Shaping an antibody interface against argininosuccinate synthase

The target is argininosuccinate synthase from Actinomycetes, possibly a single domain of it: MNDHPVHAVVTFDEGVPVAVDGETLTVPEAVRELNFRAGVVRSSLGSVALRVARTAIRGGSGEVDITLLEGRVVGIVARSEESLYDFAS

The starting binder is an antibody Fv: VH: QVQLVQSGAEVKKPGSSVKVSCKASGGTFSISILHWVRQAPGQGLEWMGEIFSVVGKIDYNQRFKGRVTITADESTSTAYMELSSLRSEDTAVYYCARGNLNDALFAMDIWGQGTLVTVSS VL: DIVMTQTPLSLSVTPGQPASISCRSSQSLLDIFGFSNLHWYLQKPGQSPQLLIYEASNRASGVPDRFSGSGSGTDFTLKISRVEAEDVGVYYCMQSLQRPYTFGQGTKLEIK

The predicted pose of the binder on its target:
Amino acid sequence: MNDHPVHAVVTFDEGVPVAVDGETLTVPEAVRELNFRAGVVRSSLGSVALRVARTAIRGGSGEVDITLLEGRVVGIVARSEESLYDFAS
Amino acid sequence: QVQLVQSGAEVKKPGSSVKVSCKASGGTFSISILHWVRQAPGQGLEWMGEIFSVVGKIDYNQRFKGRVTITADESTSTAYMELSSLRSEDTAVYYCARGNLNDALFAMDIWGQGTLVTVSS
Amino acid sequence: DIVMTQTPLSLSVTPGQPASISCRSSQSLLDIFGFSNLHWYLQKPGQSPQLLIYEASNRASGVPDRFSGSGSGTDFTLKISRVEAEDVGVYYCMQSLQRPYTFGQGTKLEIK
């Protein structure tokens, strides 16, 4: 488990995570990527972080910057697309 | 210990509004959502809405059709729920409750003591 | 809205005997991350609700191990292995998969 803040930008398409830091991933791959960055294995942390991020973007489209520290979500910044921007990315 | 302390009981007339406060005290900072849930006498629980203040997200139960306004004042760690155009059917105990996204994951793990609002002519 | 149906609505139990409460949802509560968005609360007489079980099977902090939750999809069960006097109250299931969050009707547990 890392003792330094870890950042990830998750891209959502209509409530589904589709990329982490611009790299296209499946949902299971995104979970593993977040766990890997946090220094954990087979942890719920990645899934928790993605659920928190999805909540922050209201199940819509856009990007969510997540900060993880010591196995917890400690920061969240959402950049949602407005209705005029809710088209395919 | 984290506690949610609500404002006191109120008696209101039909057509007026009520604003219930919910102050969080104790504990350490955490990512959380604050919910409002009501319970009419002898009845079950009804979710009214939530605020995720860190990202400015508010969601309402559309059953209340814009009569509910949820706000928060981060400087005082206090959230508010205002219900307008009160009817006798709005007589209920109103609870605030916290969802800690890092732990219980959208479950409401801490509840306020409840605020009785009585609507009578 | 997701409809939550509890059975039974009332339960009278001899102390020391088991109890079981069922909750059924009108659609699956499993999310894309593999969580079951079903939670159980107890409201003791004159008190606020308290969390018992979250995500179908996890006991909340301080909840005795005689309480257990199980189920997935649309069918969920709360079990009390040996009912004690302090277990009286109304039990509610709640879904948090989608807004509005909805509760079951409640199950009142009484001691015989």
């Amino acid at each position: 488990m890392n003792d330094h803040p870890v950042h990830a930008v998750v891209t959502f398409d209509e409530g589904v995570p589709v990329a982490v830091d611009g790299e296209t991933l499946t949902v299971p791959e995104a979970v593993r990527e977040l766990n890997f960055r946090a220094g954990v294995v087979r942890s719920s942390l990645g899934s928790v972080a993605l659920r928190v991020a999805r909540t922050a973007i209201r199940g819509g489209s856009g990007e969510v910057d997540i900060t993880l520290l010591e196995g917890r979500v400690v920061g969240i910044v959402a950049r949602s697309e407005e209705s005029l921007y809710d088209f395919a990315s | 210990q984290v506690q949610l302390v609500q404002s006191g009981a109120e008696v209101k007339k039909p057509g007026s509004s009520v604003k219930v406060s919910c102050k969080a005290s104790g504990g350490t900072f955490s990512i959380s959502i604050l919910h409002w849930v009501r319970q009419a006498p002898g009845q079950g629980l009804e979710w009214m809405g939530e605020i995720f203040s860190v990202v400015g997200k508010i969601d309402y139960n559309q059953r209340f059709k814009g009569r509910v306004t949820i706000t928060a004042d981060e400087s005082t760690s206090t959230a508010y729920m205002e219900l307008s155009s009160l009817r006798s059917e709005d007589t209920a105990v109103y609870y605030c409750a916290r969802g800690n996204l890092n732990d219980a994951l959208f479950a409401m793990d801490i509840w306020g003591q409840g605020t009785l609002v009585t609507v009578s002519s | 809205d997701i409809v939550m149906t509890q059975t039974p609505l009332s339960l009278s139990v001899t102390p020391g005997q088991p109890a079981s409460i069922s909750c059924r949802s009108s659609q699956s509560l499993l999310d894309i991350f593999g969580f079951s968005n079903l939670h159980w609360y107890l409201q003791k007489p004159g008190q606020s609700p308290q969390l018992l079980i979250y995500e179908a099977s996890n006991r909340a902090s301080g909840v005795p191990d005689r309480f257990s939750g199980s189920g997935s999809g649309t069918d969920f069960t709360l079990k009390i292995s040996r009912v004690e006097a302090e277990d009286v109250g109304v039990y509610y299931c709640m879904q948090s998969l989608q807004r509005p969050y909805t509760f079951g009707q409640g199950t009142k547990l009484e001691i015989k």

Binder residues are marked HC for heavy chain or LC for light chain, and unmarked residues belong to the target. Numbering is sequential along each chain. All structures and binding effects here are computed predictions, not laboratory measurements.

The site centers on a helix running through Ser47 to Ala56. Its Arg51 forms salt bridges with LC Asp31 and LC Glu55 and lies against LC Phe33, LC Phe35 and HC Phe106. CDR-H2 covers the end of the helix and Arg58 just beyond, while HC Ile31 and HC Asn102 meet a neighboring strand around Val73. Each step modifies the current lead, initially the starting design.

Step 1 is HC K57R, which ranks better and becomes the current lead. The lysine in CDR-H2 simply rests against Arg58. Arginine keeps that contact and adds a hydrogen bond to the backbone of Thr55. Its flat guanidinium group is a versatile hydrogen bond donor, which probably outweighs the cost of bringing like charges close together.

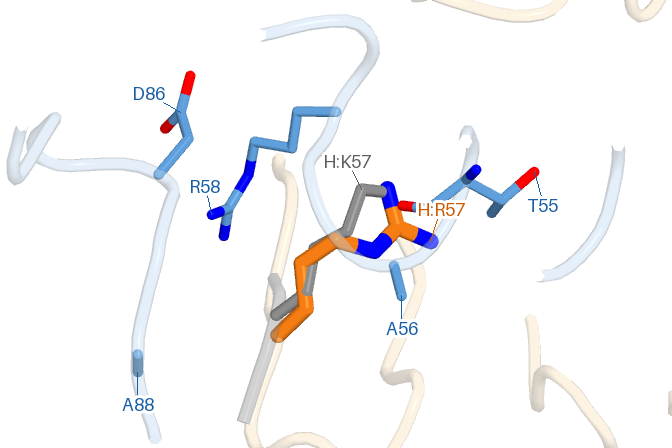
HC K57R near Thr55, Ala56 and Arg58, with the old side chain gray, the new one orange and target residues blue. Each close-up shows one of several predicted models, with close polar atoms joined by dashes; some don't hold up in repeat predictions, and the text doesn't count them.

Step 2 combines HC V55F, HC L105Q and HC F106L, and is computed to be unfavorable. HC Phe55 keeps the valine's contacts with Ala56 and Ile76 and reaches Phe87. HC Gln105 meets Val48 and hydrogen bonds to Arg51, where the current lead's leucine has no lasting contact. HC Leu106, however, only grazes Arg51, whereas the ring lay against both Arg51 and Thr55. That loss may outweigh the gains, though the swaps cannot be separated.

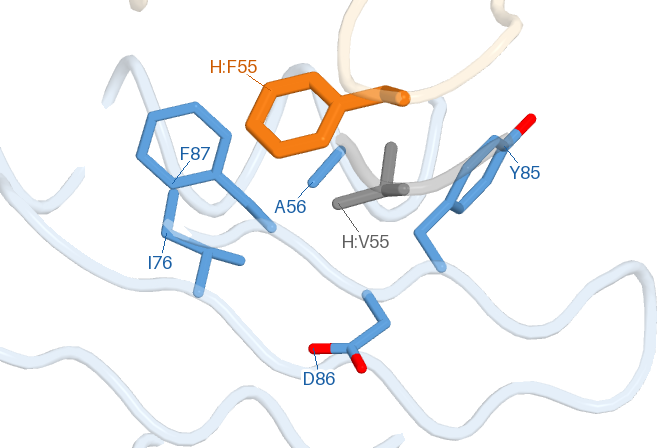
HC V55F with Ala56, Ile76 and Phe87.

Step 3 pairs HC I58T with HC L105G. The design ranks better, and both swaps enter the current lead. HC position 58 bonds to Arg58 through its backbone with either side chain. HC Gly105 in CDR-H3 brushes Arg51, and LC Phe35 gains contact with Val48. Removing an unengaged leucine may let nearby residues settle against the helix, but neither swap can claim the credit alone.

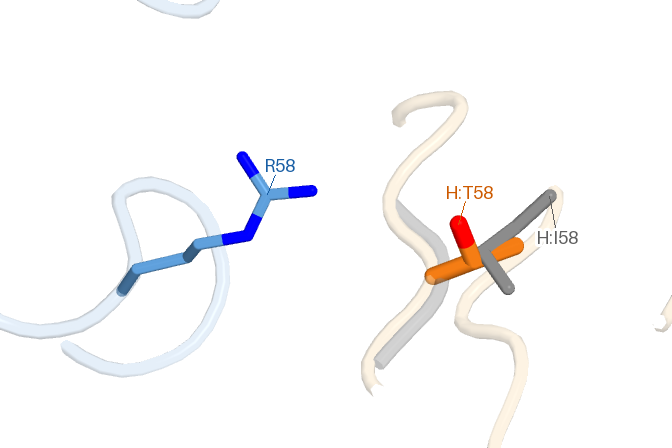
HC I58T beside Arg58.

In step 4, HC F29S leaves the ranking about level and is not kept. Neither side chain at this CDR-H1 position engages the target. HC Asp59 comes to rest against Arg58, without evident benefit.

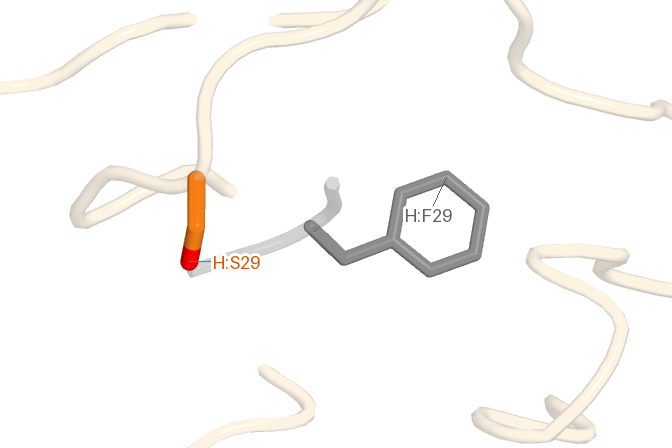
HC F29S, with the old binder laid onto the new pose and no target residue close enough to draw.

Step 5 makes HC R57Y and LC R99F, and ranks worse. The tyrosine lies against Ala56 and Arg58 but lacks the arginine's hydrogen bonds to the backbone and side chain of Thr55. In CDR-L3, LC Arg99 also bonded to Thr55, while the phenylalanine makes no stable contact. Hydrophobic contacts with Val74 and Ile76 disappear too. Aromatic bulk seems a poor substitute for polar bonding at this end of the helix.

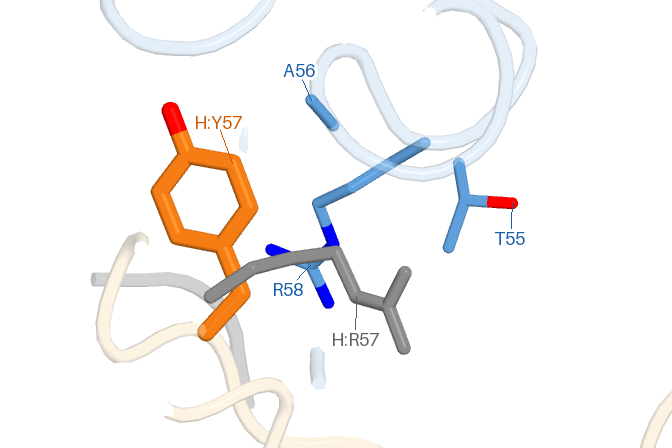
HC R57Y with Thr55, Ala56 and Arg58.

Step 6, HC I31E with HC L101Q, is computed to be unfavorable. HC Ile31 sat against Val73 and Val74, but glutamate merely skims the strand, plausibly because a charged group suits those valines poorly. HC Gln101 retains the leucine's contact with Val52 and adds a bond to the Val73 backbone. Elsewhere, HC Phe106 loses Arg51 and hydrogen bonds to the Thr55 side chain vanish, so the cost may be spread out.

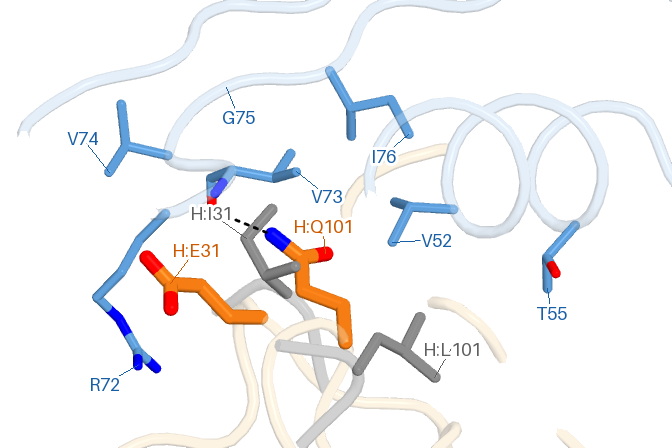
HC L101Q and HC I31E near Val52, Arg72, Val73 and Val74.

Step 7 tries LC A56V, and the ranking hardly moves. This CDR-L2 position has no persistent target contact with either residue, so the added methyl groups presumably have little to offer. The current lead stands.

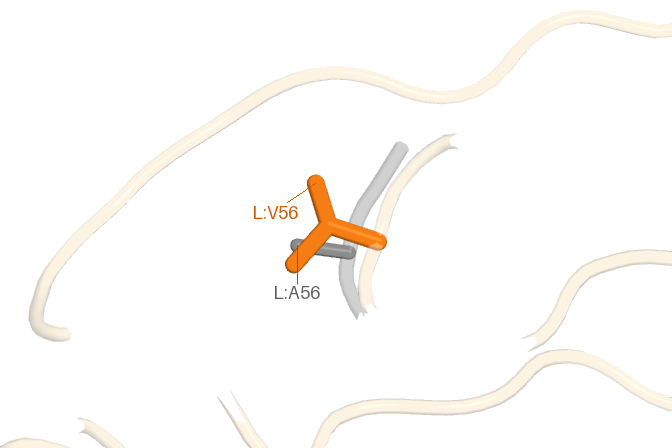
LC A56V, with no target residue near enough to show.

Step 8 brings together HC R57E, HC G105D and LC R99S, and ranks far worse. Acids might seem natural partners for an arginine-rich site, and HC Asp105 does form a salt bridge with Arg51, which the glycine only brushed. Yet HC Glu57 touches Arg58 without forming one. The hydrogen bonds from both replaced arginines to Thr55 are gone, and HC Val55 leaves Ile76. Matching charge apparently cannot make up for these losses.

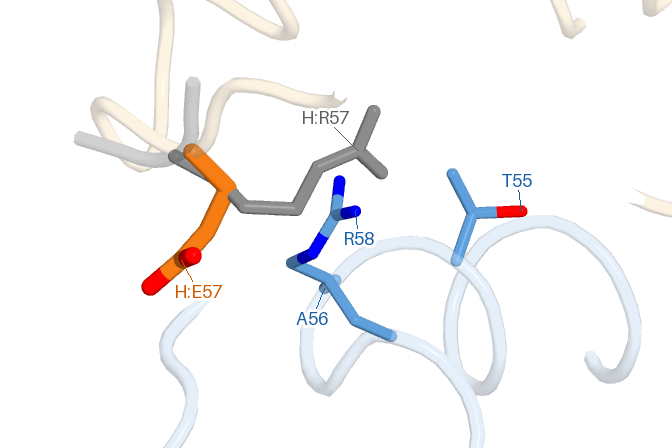
HC R57E alongside Thr55, Ala56 and Arg58.

With LC A60F and LC Y101P, step 9 ranks about the same, and neither swap is adopted. These positions, in CDR-L2 and CDR-L3, lack regular target contact before and after. HC Arg57 and LC Arg99 lose their bonds to the Thr55 side chain, while the bond to its backbone survives. This suggests that the side-chain bonds are dispensable.

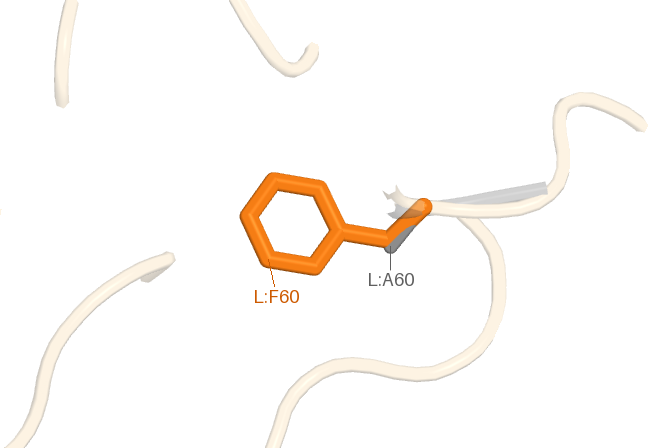
LC A60F, with no target residue within drawing distance.

Step 10 introduces HC I31W and HC T58E, a pair computed to be unfavorable. Tryptophan shifts the contact along the strand, giving up Val73 while covering Val74, Gly75 and Ile76. HC Glu58 preserves the backbone bond to Arg58. The bonds to the Thr55 side chain drop out again, but step 9 tolerates that, so the bulky ring or the added charge is a likelier cause.

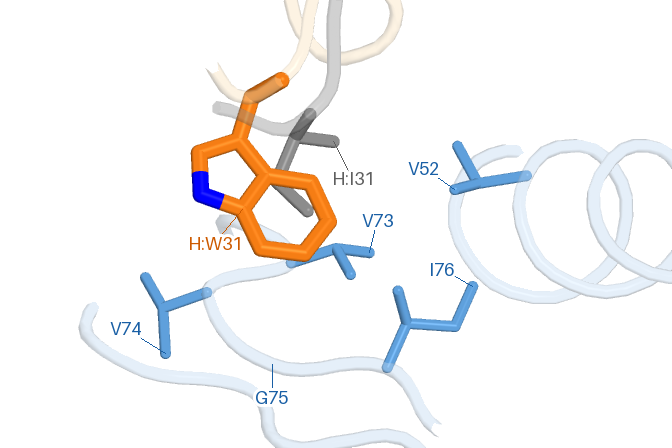
HC I31W with Val73, Val74, Gly75 and Ile76.

Step 11 is LC S36N, which is computed to be roughly neutral and is not retained. Although it directly follows LC Phe35 in CDR-L1, neither serine nor asparagine holds a contact with the target. Being in a contact loop does not make a residue part of the interface.

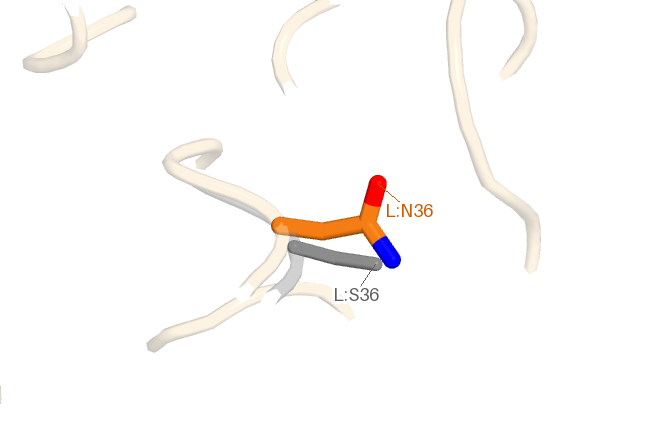
LC S36N, with no target residue close enough to appear.

In step 12, HC I31M, HC F106Q and LC F33D together rank far worse. LC Phe33 nestled among Pro17, Val27, Leu50, Arg51 and Arg54, whereas the small, charged aspartate makes only glancing contacts. HC Gln106 loses Arg51 and scarcely reaches Thr55. HC Met31 keeps Val73 but trades Val74 for Gly75 and Ile76, and HC Arg57 stops bonding to Thr55 altogether. Stripping aromatic cover from the helix is the most plausible explanation.

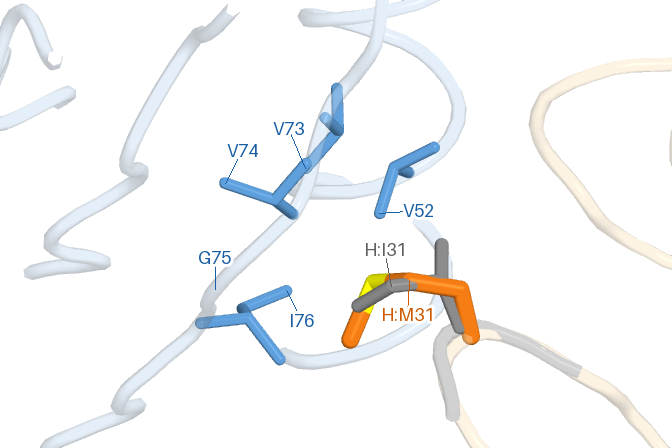
HC I31M near Val52 and the strand from Val73 to Ile76.

Step 13 makes HC G99A, HC A104P and LC Y101P. The combination is computed to be favorable and becomes the current lead. None of these positions contacts the target consistently, before or after. HC Asp59 gains contact with Arg58, as it also does in neutral and unfavorable steps, and HC Asp103 loses a salt bridge with Arg72, so contacts do not explain the result. All three swaps restrict backbone freedom and might steady the CDR3 loops, although LC Y101P brings no gain in the pairing of step 9.

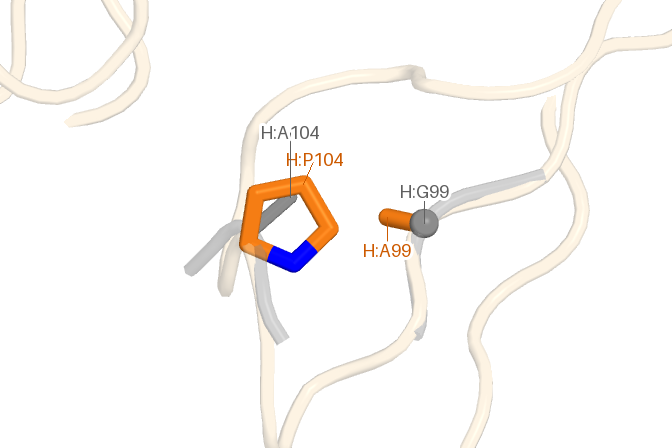
HC G99A and HC A104P, with no target residue near enough to draw.

Step 14, HC N102L with LC F33A, is computed to be strongly unfavorable. Leucine still touches Val73, but it cannot make the asparagine's hydrogen bond to that backbone and also loses Arg72. LC Ala33 reaches only Ser47, vacating the broad patch that the ring covered. Either loss could be costly, and as in step 12, a large drop accompanies removal of LC Phe33.

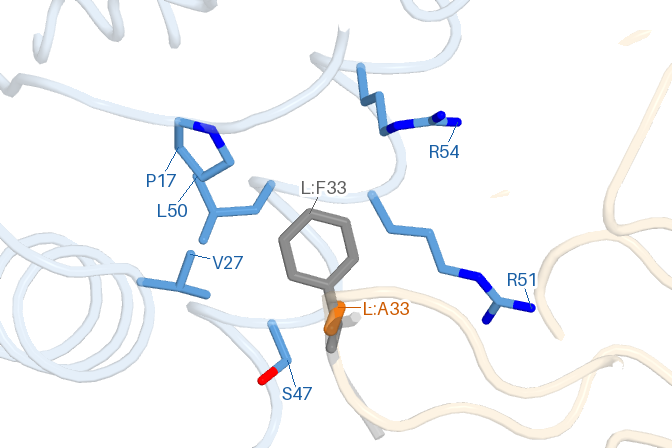
LC F33A among Pro17, Val27, Ser47, Leu50, Arg51 and Arg54.

Step 15 combines HC I31L, HC N102D and LC R99F, and ranks much worse. HC Asp102 forms a salt bridge with Arg72 but gives up the bond to the Val73 backbone. HC Leu31 leaves Val73 and Gly75, touching Val74 and Ile76. LC Arg99 only skims Thr55 and Arg58 in the current lead, so its replacement removes little direct contact. The lost hold on Val73 is therefore the leading suspect.

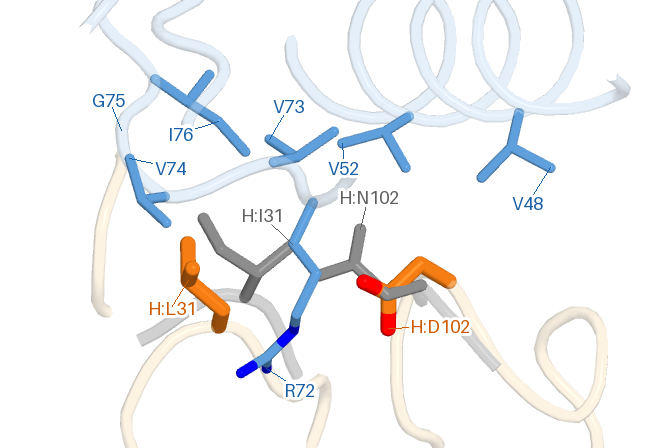
HC I31L and HC N102D along the strand from Arg72 to Ile76.

Step 16 applies HC I33R, HC T58H and LC F35T, and the design ranks far worse. LC Phe35 spanned Ser47, Val48 and Arg51, while the shorter threonine just grazes Arg51. HC His58 lacks the backbone bond to Arg58, and HC Arg33 loses the isoleucine's faint touch on Thr55. HC Ile31 also comes away from the strand, which suggests a disturbance across the interface.

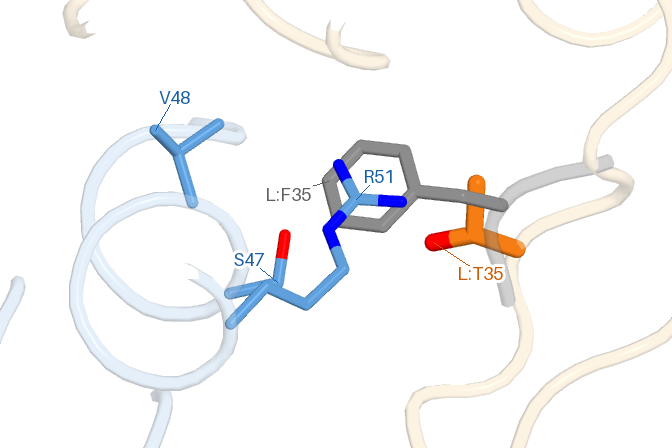
LC F35T facing Ser47, Val48 and Arg51.

The best design overall is the one from step 13, carrying HC K57R, HC I58T, HC G99A, HC A104P, HC L105G and LC Y101P. It ranks far better than the start, and its interface is predicted with confidence.

Its sequence is: VH: QVQLVQSGAEVKKPGSSVKVSCKASGGTFSISILHWVRQAPGQGLEWMGEIFSVVGRTDYNQRFKGRVTITADESTSTAYMELSSLRSEDTAVYYCARANLNDPGFAMDIWGQGTLVTVSS VL: DIVMTQTPLSLSVTPGQPASISCRSSQSLLDIFGFSNLHWYLQKPGQSPQLLIYEASNRASGVPDRFSGSGSGTDFTLKISRVEAEDVGVYYCMQSLQRPPTFGQGTKLEIK

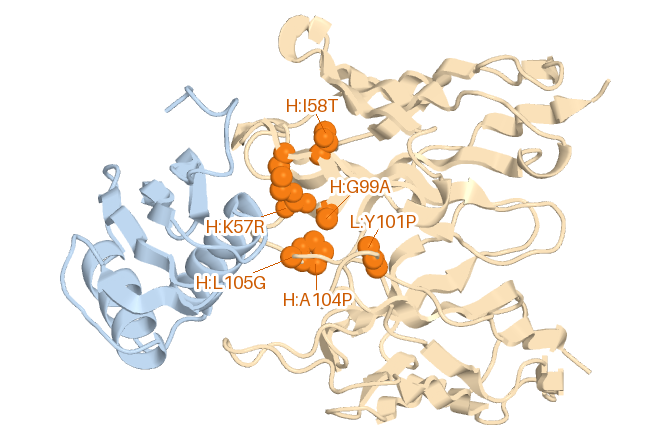
The whole final complex, with the target pale blue, the binder pale orange and side chains that differ from the start as orange spheres.

For this target, the predictions favor aromatic cover on the helix. LC Phe33 fills the patch by Pro17, Val27 and Leu50, and joins LC Phe35 and HC Phe106 around Arg51, whose charge is met by LC Glu55. HC Phe52, HC Val55 and HC Leu101 extend the hydrophobic surface over Val52, Thr55 and Ala56. At the helix end, the one individually demonstrated gain in ranking is arginine at HC 57, which bonds to the Thr55 backbone. Beside it, the backbone of HC Thr58 and the acid of HC Asp59 hold Arg58. Along the strand, the favored arrangement is a compact, branched isoleucine at HC 31 and a neutral amide at HC 102, both engaging Val73. In CDR-H3, the predictions favor designs with alanine at HC 99, proline at HC 104 and glycine at HC 105.

The predictions disfavor designs that remove the rings around Arg51, give up the backbone bonds to Thr55 or Val73, or add acids at the expense of existing contacts. These warnings come from combined swaps, so they apply more firmly to the patterns than to any single residue.